Biochemist: The target is ribosome-binding factor A from Bacteria candidate phyla: MATNRIKQINALLQSQLSRLLLKELDFKEGIIATVIKVDTTKDLSICRVFLSVMPEKETRETLKFLRRNVVSLQMALNKKVFLRKTPKLVFLPYQETEEIRVEKLLEEL

The starting binder is a nanobody: DVQLVESGGGLVQPGGSLRLSCAASESTFGRQIRAWYRQGPGEQRELVAVIFKSGSIVYADSVKGRFTISRDNAKNMVYLLMSNLRPEDTAVYYCNRGYDGPWGQGTQVTVSS

In silico complex, binder last:
């Protein structure tokens, strides 16, 4: 039950954030930032936004750009979603799965 | 590099109005986020208003209903119409494109009785 509600909230937030990034932000030419997933806490205080950035070398600067604009993005998101409260956004790079991490560790042996 | 020049500031009484202007030295490729920030004495620079790439607008709660951001893409101009000004609106006002690019000199707005 709680999982179903959080899944619906995550789907809503991912959809709205994907639209915001695509339509509202003026990224540097040649950069594509994709929302891979979001992870919202049950109390709706935090939404972790996992991004893939192409080209990959631009990831650090693109995350920095998003963080500098987090207040304006939060304001835009607040207008788009009808939630009891809109969670604070935390932008993070998307990491490989745990399965891939384990395989990489084993290769070092 | 684009230079931004803010103008239109001044001394006004509480309840007064001002229109700030922001000129960009060159057009940049595509549409850009255009924002107004302000910095009061001893304060950090804070976001006042944003006009997004699509034309969508958001305002800080402190200025909602009193300030209006607008743009004229043909003239490379961004404006901030400030109405019903209060002493707490006293600050240097800056325009920006939301990148960590150069800030202009800003324009001083002073609201004093």
């Amino acid at each position: 039950m709680a999982t179903n509600r959080i899944k619906q909230i995550n789907a809503l937030l991912q959809s709205q954030l994907s639209r915001l990034l695509l339509k509202e932000l003026d990224f540097k030419e040649g950069i594509i930032a994709t929302v891979i997933k979001v992870d919202t806490t049950k109390d709706l205080s935090i939404c972790r936004v996992f991004l893939s950035v192409m080209p990959e070398k631009e990831t650090r600067e693109t995350l920095k750009f998003l963080r500098r604009n987090v207040v304006s993005l939060q304001m835009a998101l607040n207008k788009k979603v009808f939630l009891r409260k809109t969670p604070k956004l935390v932008f993070l790079p998307y990491q490989e799965t745990e399965e891939i991490r384990v395989e990489k560790l084993l290769e070092e042996l | 590099d684009v230079q931004l020049v803010e103008s239109g500031g001044g001394l006004v009484q509480p309840g007064g109005s001002l229109r700030l202007s922001c000129a960009a030295s060159e057009s940049t490729f595509g549409r850009q986020i255009r924002a107004w920030y302000r910095q009061g004495p001893g304060e950090q620079r804070e976001l006042v208003a944003v006009i997004f790439k699509s034309g969508s607008i958001v305002y800080a709660d402190s200025v909602k209903g009193r300030f209006t951001i607008s743009r004229d893409n043909a003239k490379n101009m961004v404006y901030l119409l400030m109405s019903n000004l209060r002493p707490e609106d006293t600050a240097v006002y800056y325009c920006n494109r939301g990148y960590d690019g150069p800030w202009g000199q800003g324009t001083q707005v002073t609201v004093s009785s």

Where does it sit?

Structural biologist: On a mostly helical surface, with CDR2 against target E24, S72 and A76, and CDR3 by target F65, R68 and N69. Numbering is sequential along each chain. All structures, and all judgments of whether binding rises, falls or holds, are computed rather than measured.

Biochemist: How would you classify the binder mutation I33P?

Structural biologist: Strongly affinity-reducing, by prediction. I33, in CDR1, has no stable target contact, and the proline variant cannot be placed reliably. Proline may restrict the loop unfavorably here.

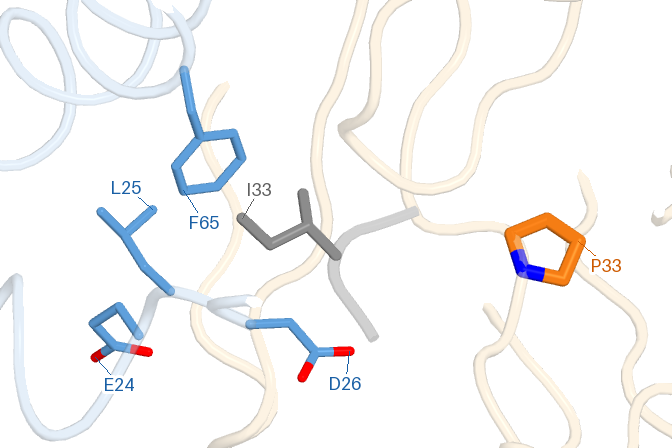
I33P overlaid on the earlier pose near target L25 and D26, with the old side chain gray, the new orange and target residues blue. The close-ups each come from a single predicted structure, whose polar contacts are dashed; a bond that most other predictions lack is treated as absent in the text.

Biochemist: Is K53Y + D100E expected to increase affinity?

Structural biologist: No, a large decrease is expected. K53 in CDR2 makes a backbone hydrogen bond with target E24, and D100 in CDR3 a salt bridge with target R68. The variant's pose is uncertain, and either mutation could be responsible.

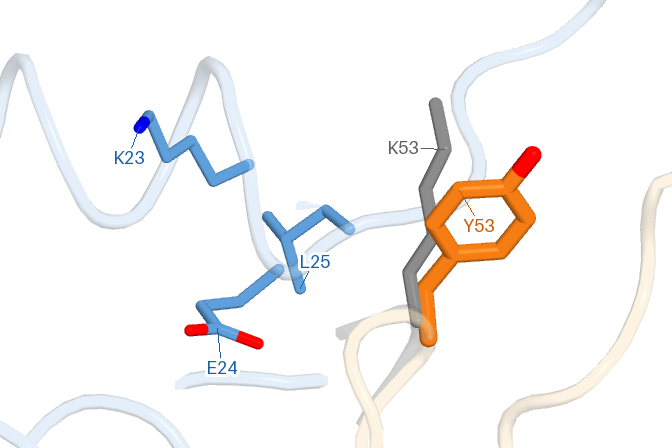
K53Y near target K23, E24 and L25.

Biochemist: What is the outlook for Q32R + G98N against the parent sequence?

Structural biologist: Likely comparable. In CDR1, arginine turns a glancing contact with target D26 into a salt bridge. In CDR3, N98 hydrogen-bonds to target N69, as the glycine backbone does. The added charge pair brings no evident net benefit.

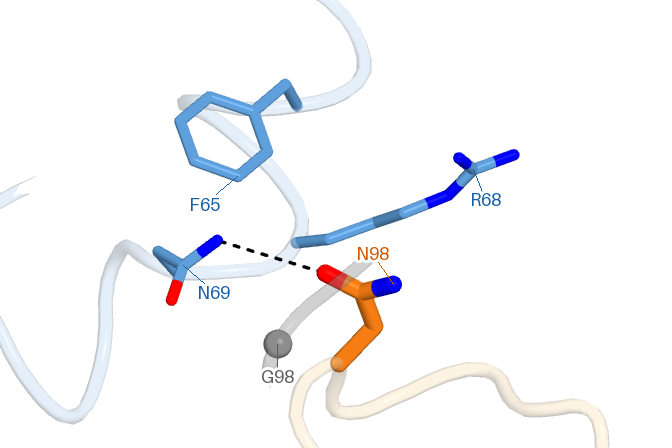
G98N near target F65, R68 and N69.

Biochemist: Does S56F + G98P impair binding?

Structural biologist: No, predicted binding improves, making this the parent sequence. CDR2 position 56 trades a hydrogen bond to target E24 for a ring lying against target E24, A76, K79 and K80, plausibly covering their nonpolar portions. P98 gives up the bond to target N69. Binder Y99 gains a backbone bond to target R68, while binder I57 loses one to target K79. This round cannot divide the credit.

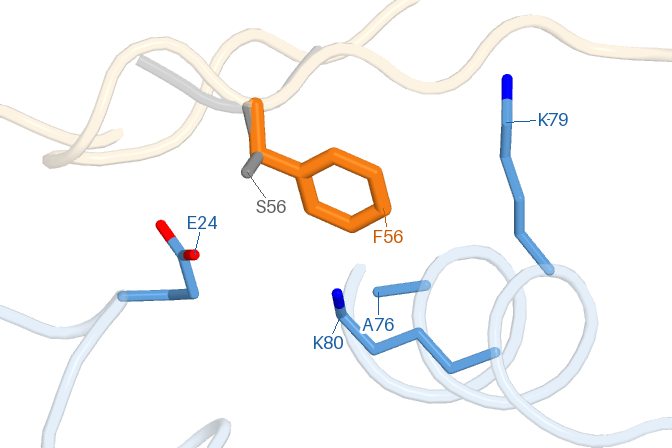
S56F near target E24, A76, K79 and K80.

Biochemist: Gain, loss or no change from F52K?

Structural biologist: A large predicted loss. F52, in CDR2, rests against target E24, S72 and A76, whereas the lysine variant finds no dependable placement. A flexible, charged chain probably replaces that ring poorly.

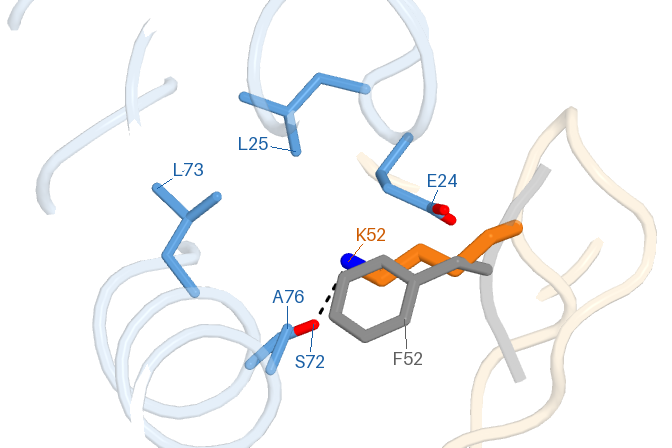
F52K near target E24, S72 and A76.

Biochemist: How does F56L + R97S classify?

Structural biologist: Neutral, as modelled. Leucine keeps only the contact with target E24, and CDR3 position 97 loses a faint one with target R68. New backbone bonds, from binder Q32 to target D26 and binder I57 to target K79, may compensate. The parent sequence stays.

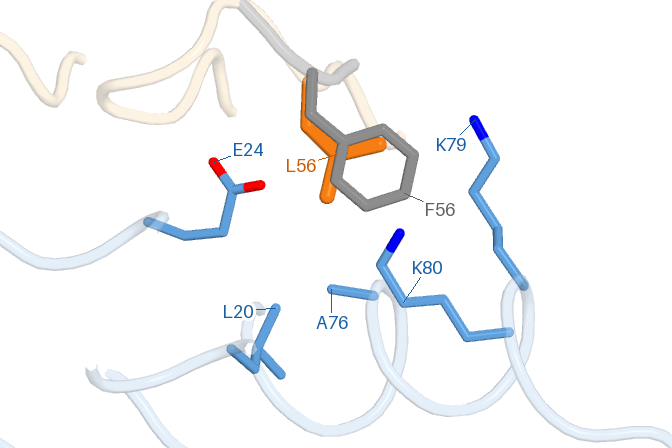
F56L near target E24, A76, K79 and K80.

Biochemist: Should F52Y + Y99S increase affinity?

Structural biologist: No, a large drop is expected. Y52 adds a hydrogen bond to the target's S72 backbone. But CDR3 position 99 loses its packing against target F65 and its backbone bond to target R68, which serine merely grazes. Either mutation could be costly.

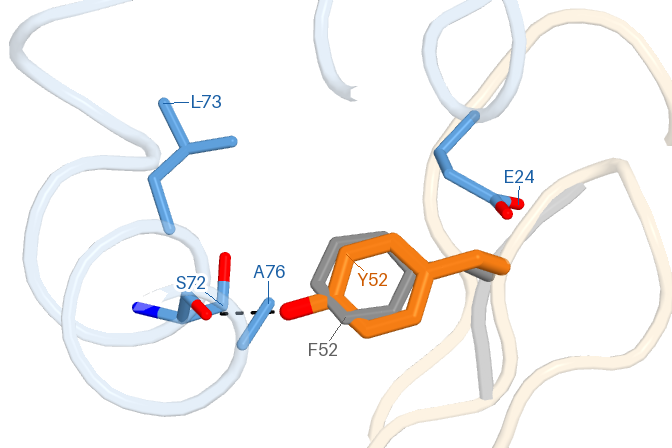
F52Y near target E24, S72 and A76.

Biochemist: What is the expected outcome of F52L + K53L?

Structural biologist: Likely much impaired. Both original side chains lie against target E24, with K53 also reaching target D26. With two leucines no trustworthy pose emerges, so their effects cannot be separated.

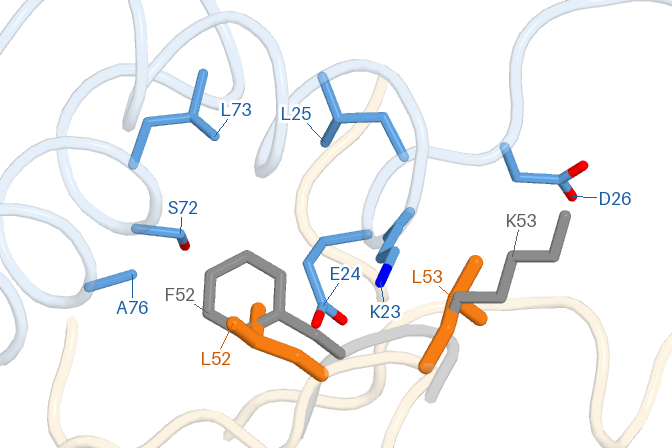
F52L + K53L near target E24, D26, S72 and A76.

Biochemist: Does I33L + F56K impair binding?

Structural biologist: Yes, severely, in the prediction. I33 sits against target L25 in this parent sequence, and leucine only brushes it. K56 keeps just the target E24 contact and approaches target K80, a likely repulsion. Binder D100's salt bridge to target R68 also goes.

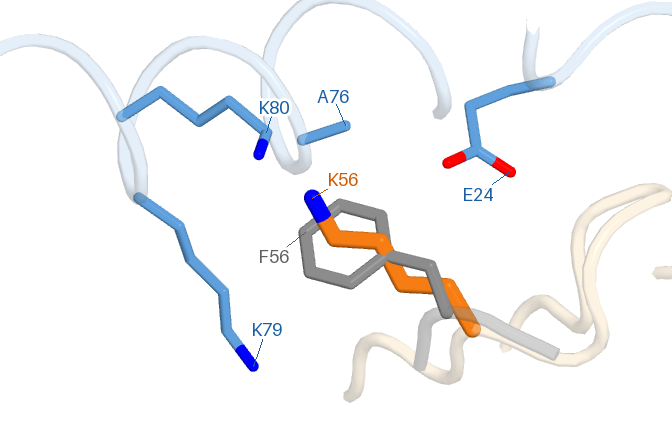
F56K near target E24, K79 and K80.

Biochemist: Gain, loss or no change from F52Y alone?

Structural biologist: A large computed loss. Tyrosine again bonds to the target's S72 backbone, but binder V50 loses contact with that serine, and binder D100 its bridge to target R68. Accommodating the hydroxyl may disturb the surrounding fit.

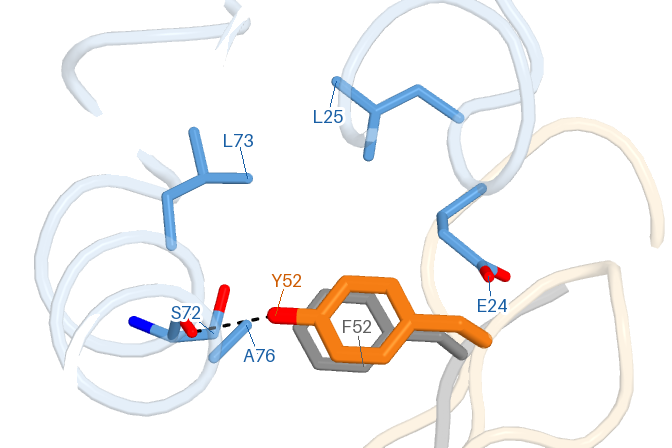
F52Y near target E24, L25, S72 and A76.

Biochemist: Where would you class F52Q?

Structural biologist: As strongly affinity-reducing in the prediction. The ring's contacts with target E24, S72 and A76 give way to an unresolved pose. Even an uncharged polar group seems unsuited here.

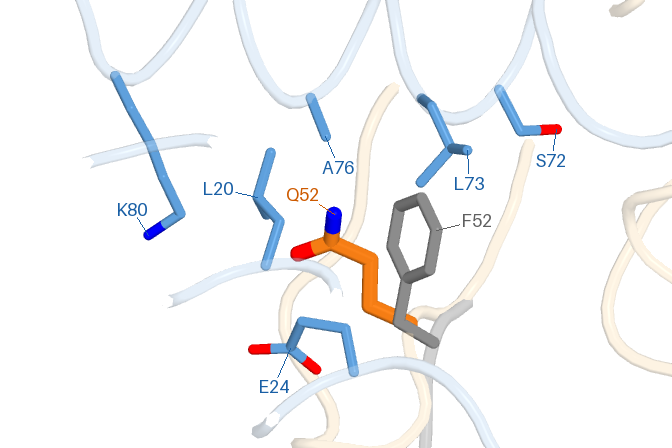
F52Q overlaid on the earlier pose near target E24, S72 and A76.

Biochemist: Is V50A + P98I expected to raise affinity?

Structural biologist: No, a decrease is expected. Alanine in CDR2 no longer reaches target S72. I98 gains packing and a backbone bond with target N69, but binder Y99 loses its bond to target R68, and binder F56 its contact with target E24. Those losses apparently outweigh the gains.

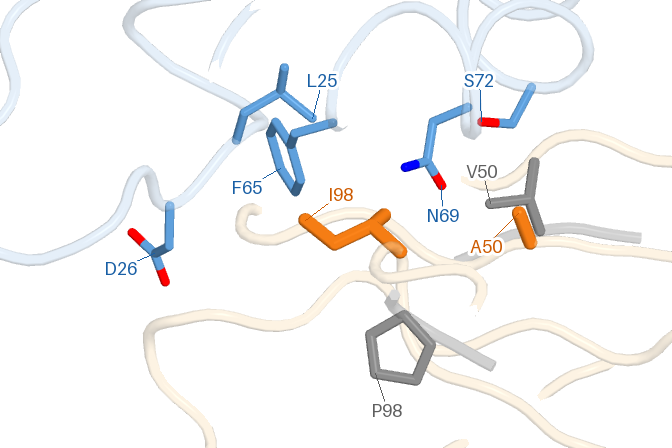
V50A + P98I near target F65, N69 and S72.

Biochemist: How should S54Y compare with the parent sequence?

Structural biologist: Likely far weaker. This CDR2 serine hydrogen-bonds to target E24 through both backbone and side chain. The tyrosine variant has no reliable placement, perhaps because its bulk disrupts that close arrangement.

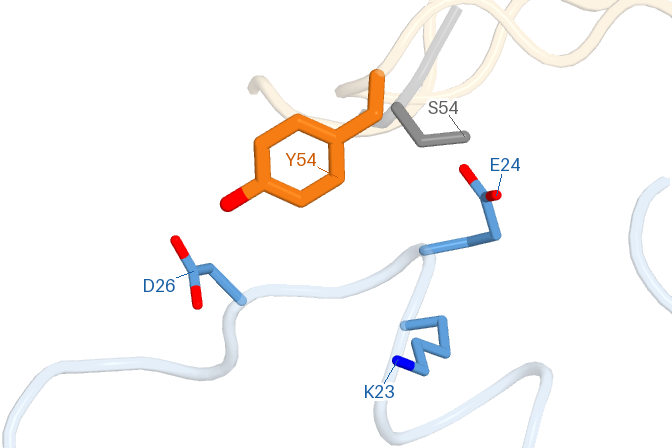
S54Y near target K23, E24 and D26.

Biochemist: Does F52L by itself impair binding?

Structural biologist: Yes, predicted binding falls sharply. Leucine retains target E24 but loses S72 and A76, and binder F56 slips off target E24. Hydrophobicity alone appears insufficient without the ring's shape.

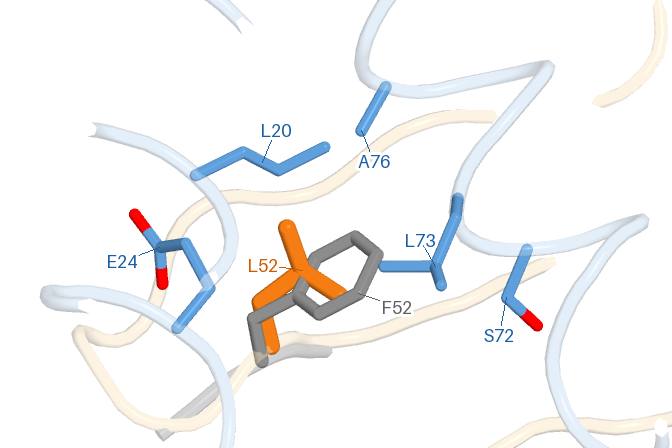
F52L near target E24, S72 and A76.

Biochemist: Gain, loss or no change from F29Y?

Structural biologist: No appreciable change is predicted. Neither ring at this CDR1 position contacts the target consistently, so the hydroxyl probably has little to act on. F29 stays.

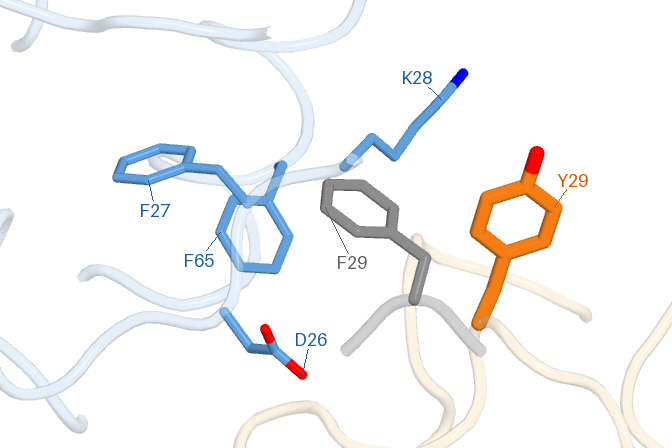
F29Y near target D26, F27, K28 and F65.

Biochemist: How would you classify I33P on the current parent sequence?

Structural biologist: Affinity-enhancing, by prediction, and it is carried forward. Proline keeps the contact with target L25 and adds target N69. Binder F29 now settles against target I31, E61 and T62, though binder D100 loses its bridge to target R68. Proline may shape CDR1 to present F29. The opposite result in the first round suggests this depends on S56F, G98P or both.

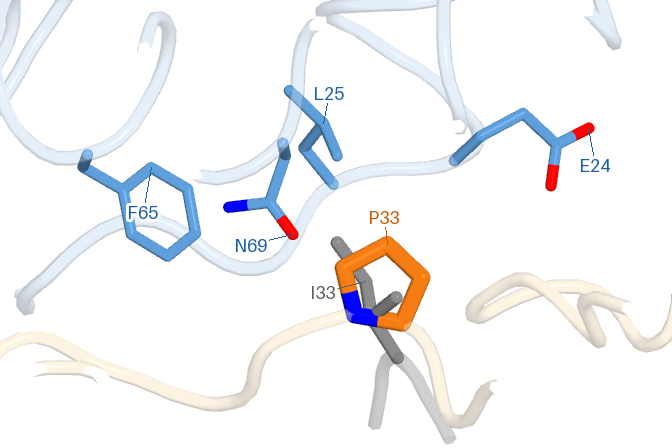
I33P near target L25, F65 and N69.

Biochemist: Should V58A + P98N increase affinity?

Structural biologist: No, a large decrease is expected. In CDR2, V58 spans target M75 and A76, while alanine reaches only M75. N98, like proline, makes only marginal contact. Binder F29 also loses target K28, I31 and E61, so the damage seems to spread beyond the mutated sites.

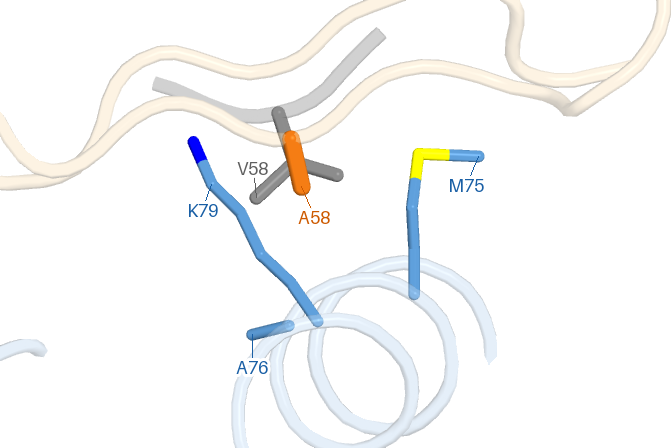
V58A near target M75, A76 and K79.

Biochemist: What do you expect from Q32R + F56S?

Structural biologist: Binding is likely much impaired. R32 loses glutamine's light contacts around target R68, and serine scarcely reaches target E24, where the ring also covers A76 and K80. The pose shifts, and binder F29 loses target K28, I31 and E61.

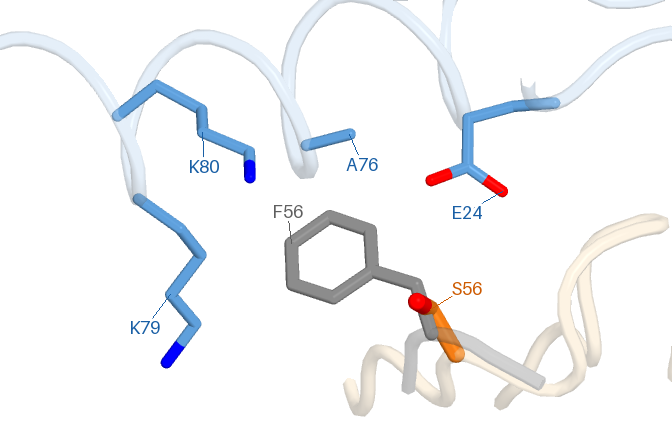
F56S near target E24, A76, K79 and K80.

Biochemist: Does F56S alone impair binding?

Structural biologist: Yes, heavily, as modelled. Serine again only skims target E24, and binder F29 loses target I31, T62 and F65. This isolates position 56, whose packing appears to support the CDR1 contacts too.

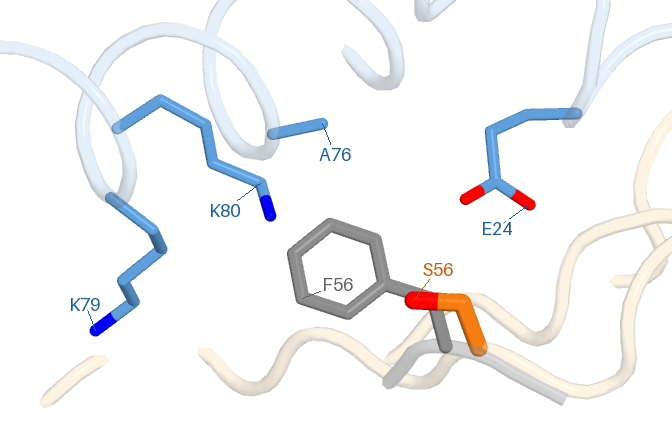
F56S beside target E24, A76, K79 and K80.

Biochemist: Which design is best overall?

Structural biologist: The one carrying I33P + S56F + G98P, with a confidently modelled interface and far better predicted binding than the start: DVQLVESGGGLVQPGGSLRLSCAASESTFGRQPRAWYRQGPGEQRELVAVIFKSGFIVYADSVKGRFTISRDNAKNMVYLLMSNLRPEDTAVYYCNRPYDGPWGQGTQVTVSS

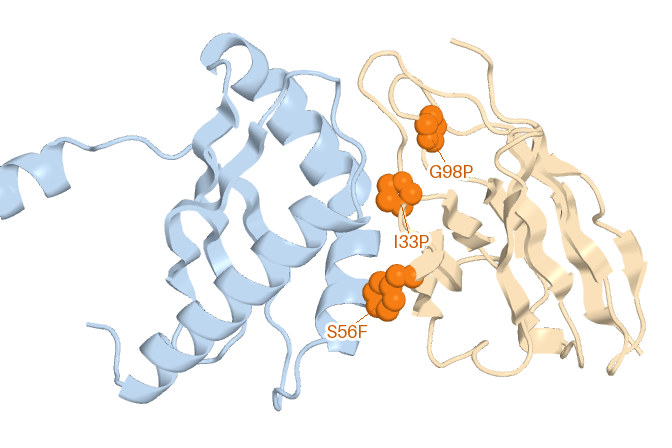
The final complex, with the target pale blue, the binder pale orange and side chains differing from the start as orange spheres.

Biochemist: What does this target want from a binder?

Structural biologist: The predictions favor a closely fitted CDR2. That means phenylalanine at binder position 52 against target E24, S72 and A76, and a large nonpolar side chain at 56, preferably phenylalanine, beside target A76 and K80. Binder K53 and a small S54 supply hydrogen bonds to target E24. Binder V50, V58 and Y99 look worth keeping, though they change only in paired mutations.

With F56 and P98 present, the predictions also favor binder P33, which accompanies F29 packing around target I31, E61, T62 and F65. They disfavor every tested replacement of F52, tyrosine at 54, serine at 56 and probably positive charge there. An extra hydrogen bond or salt bridge seems a poor trade for lost packing.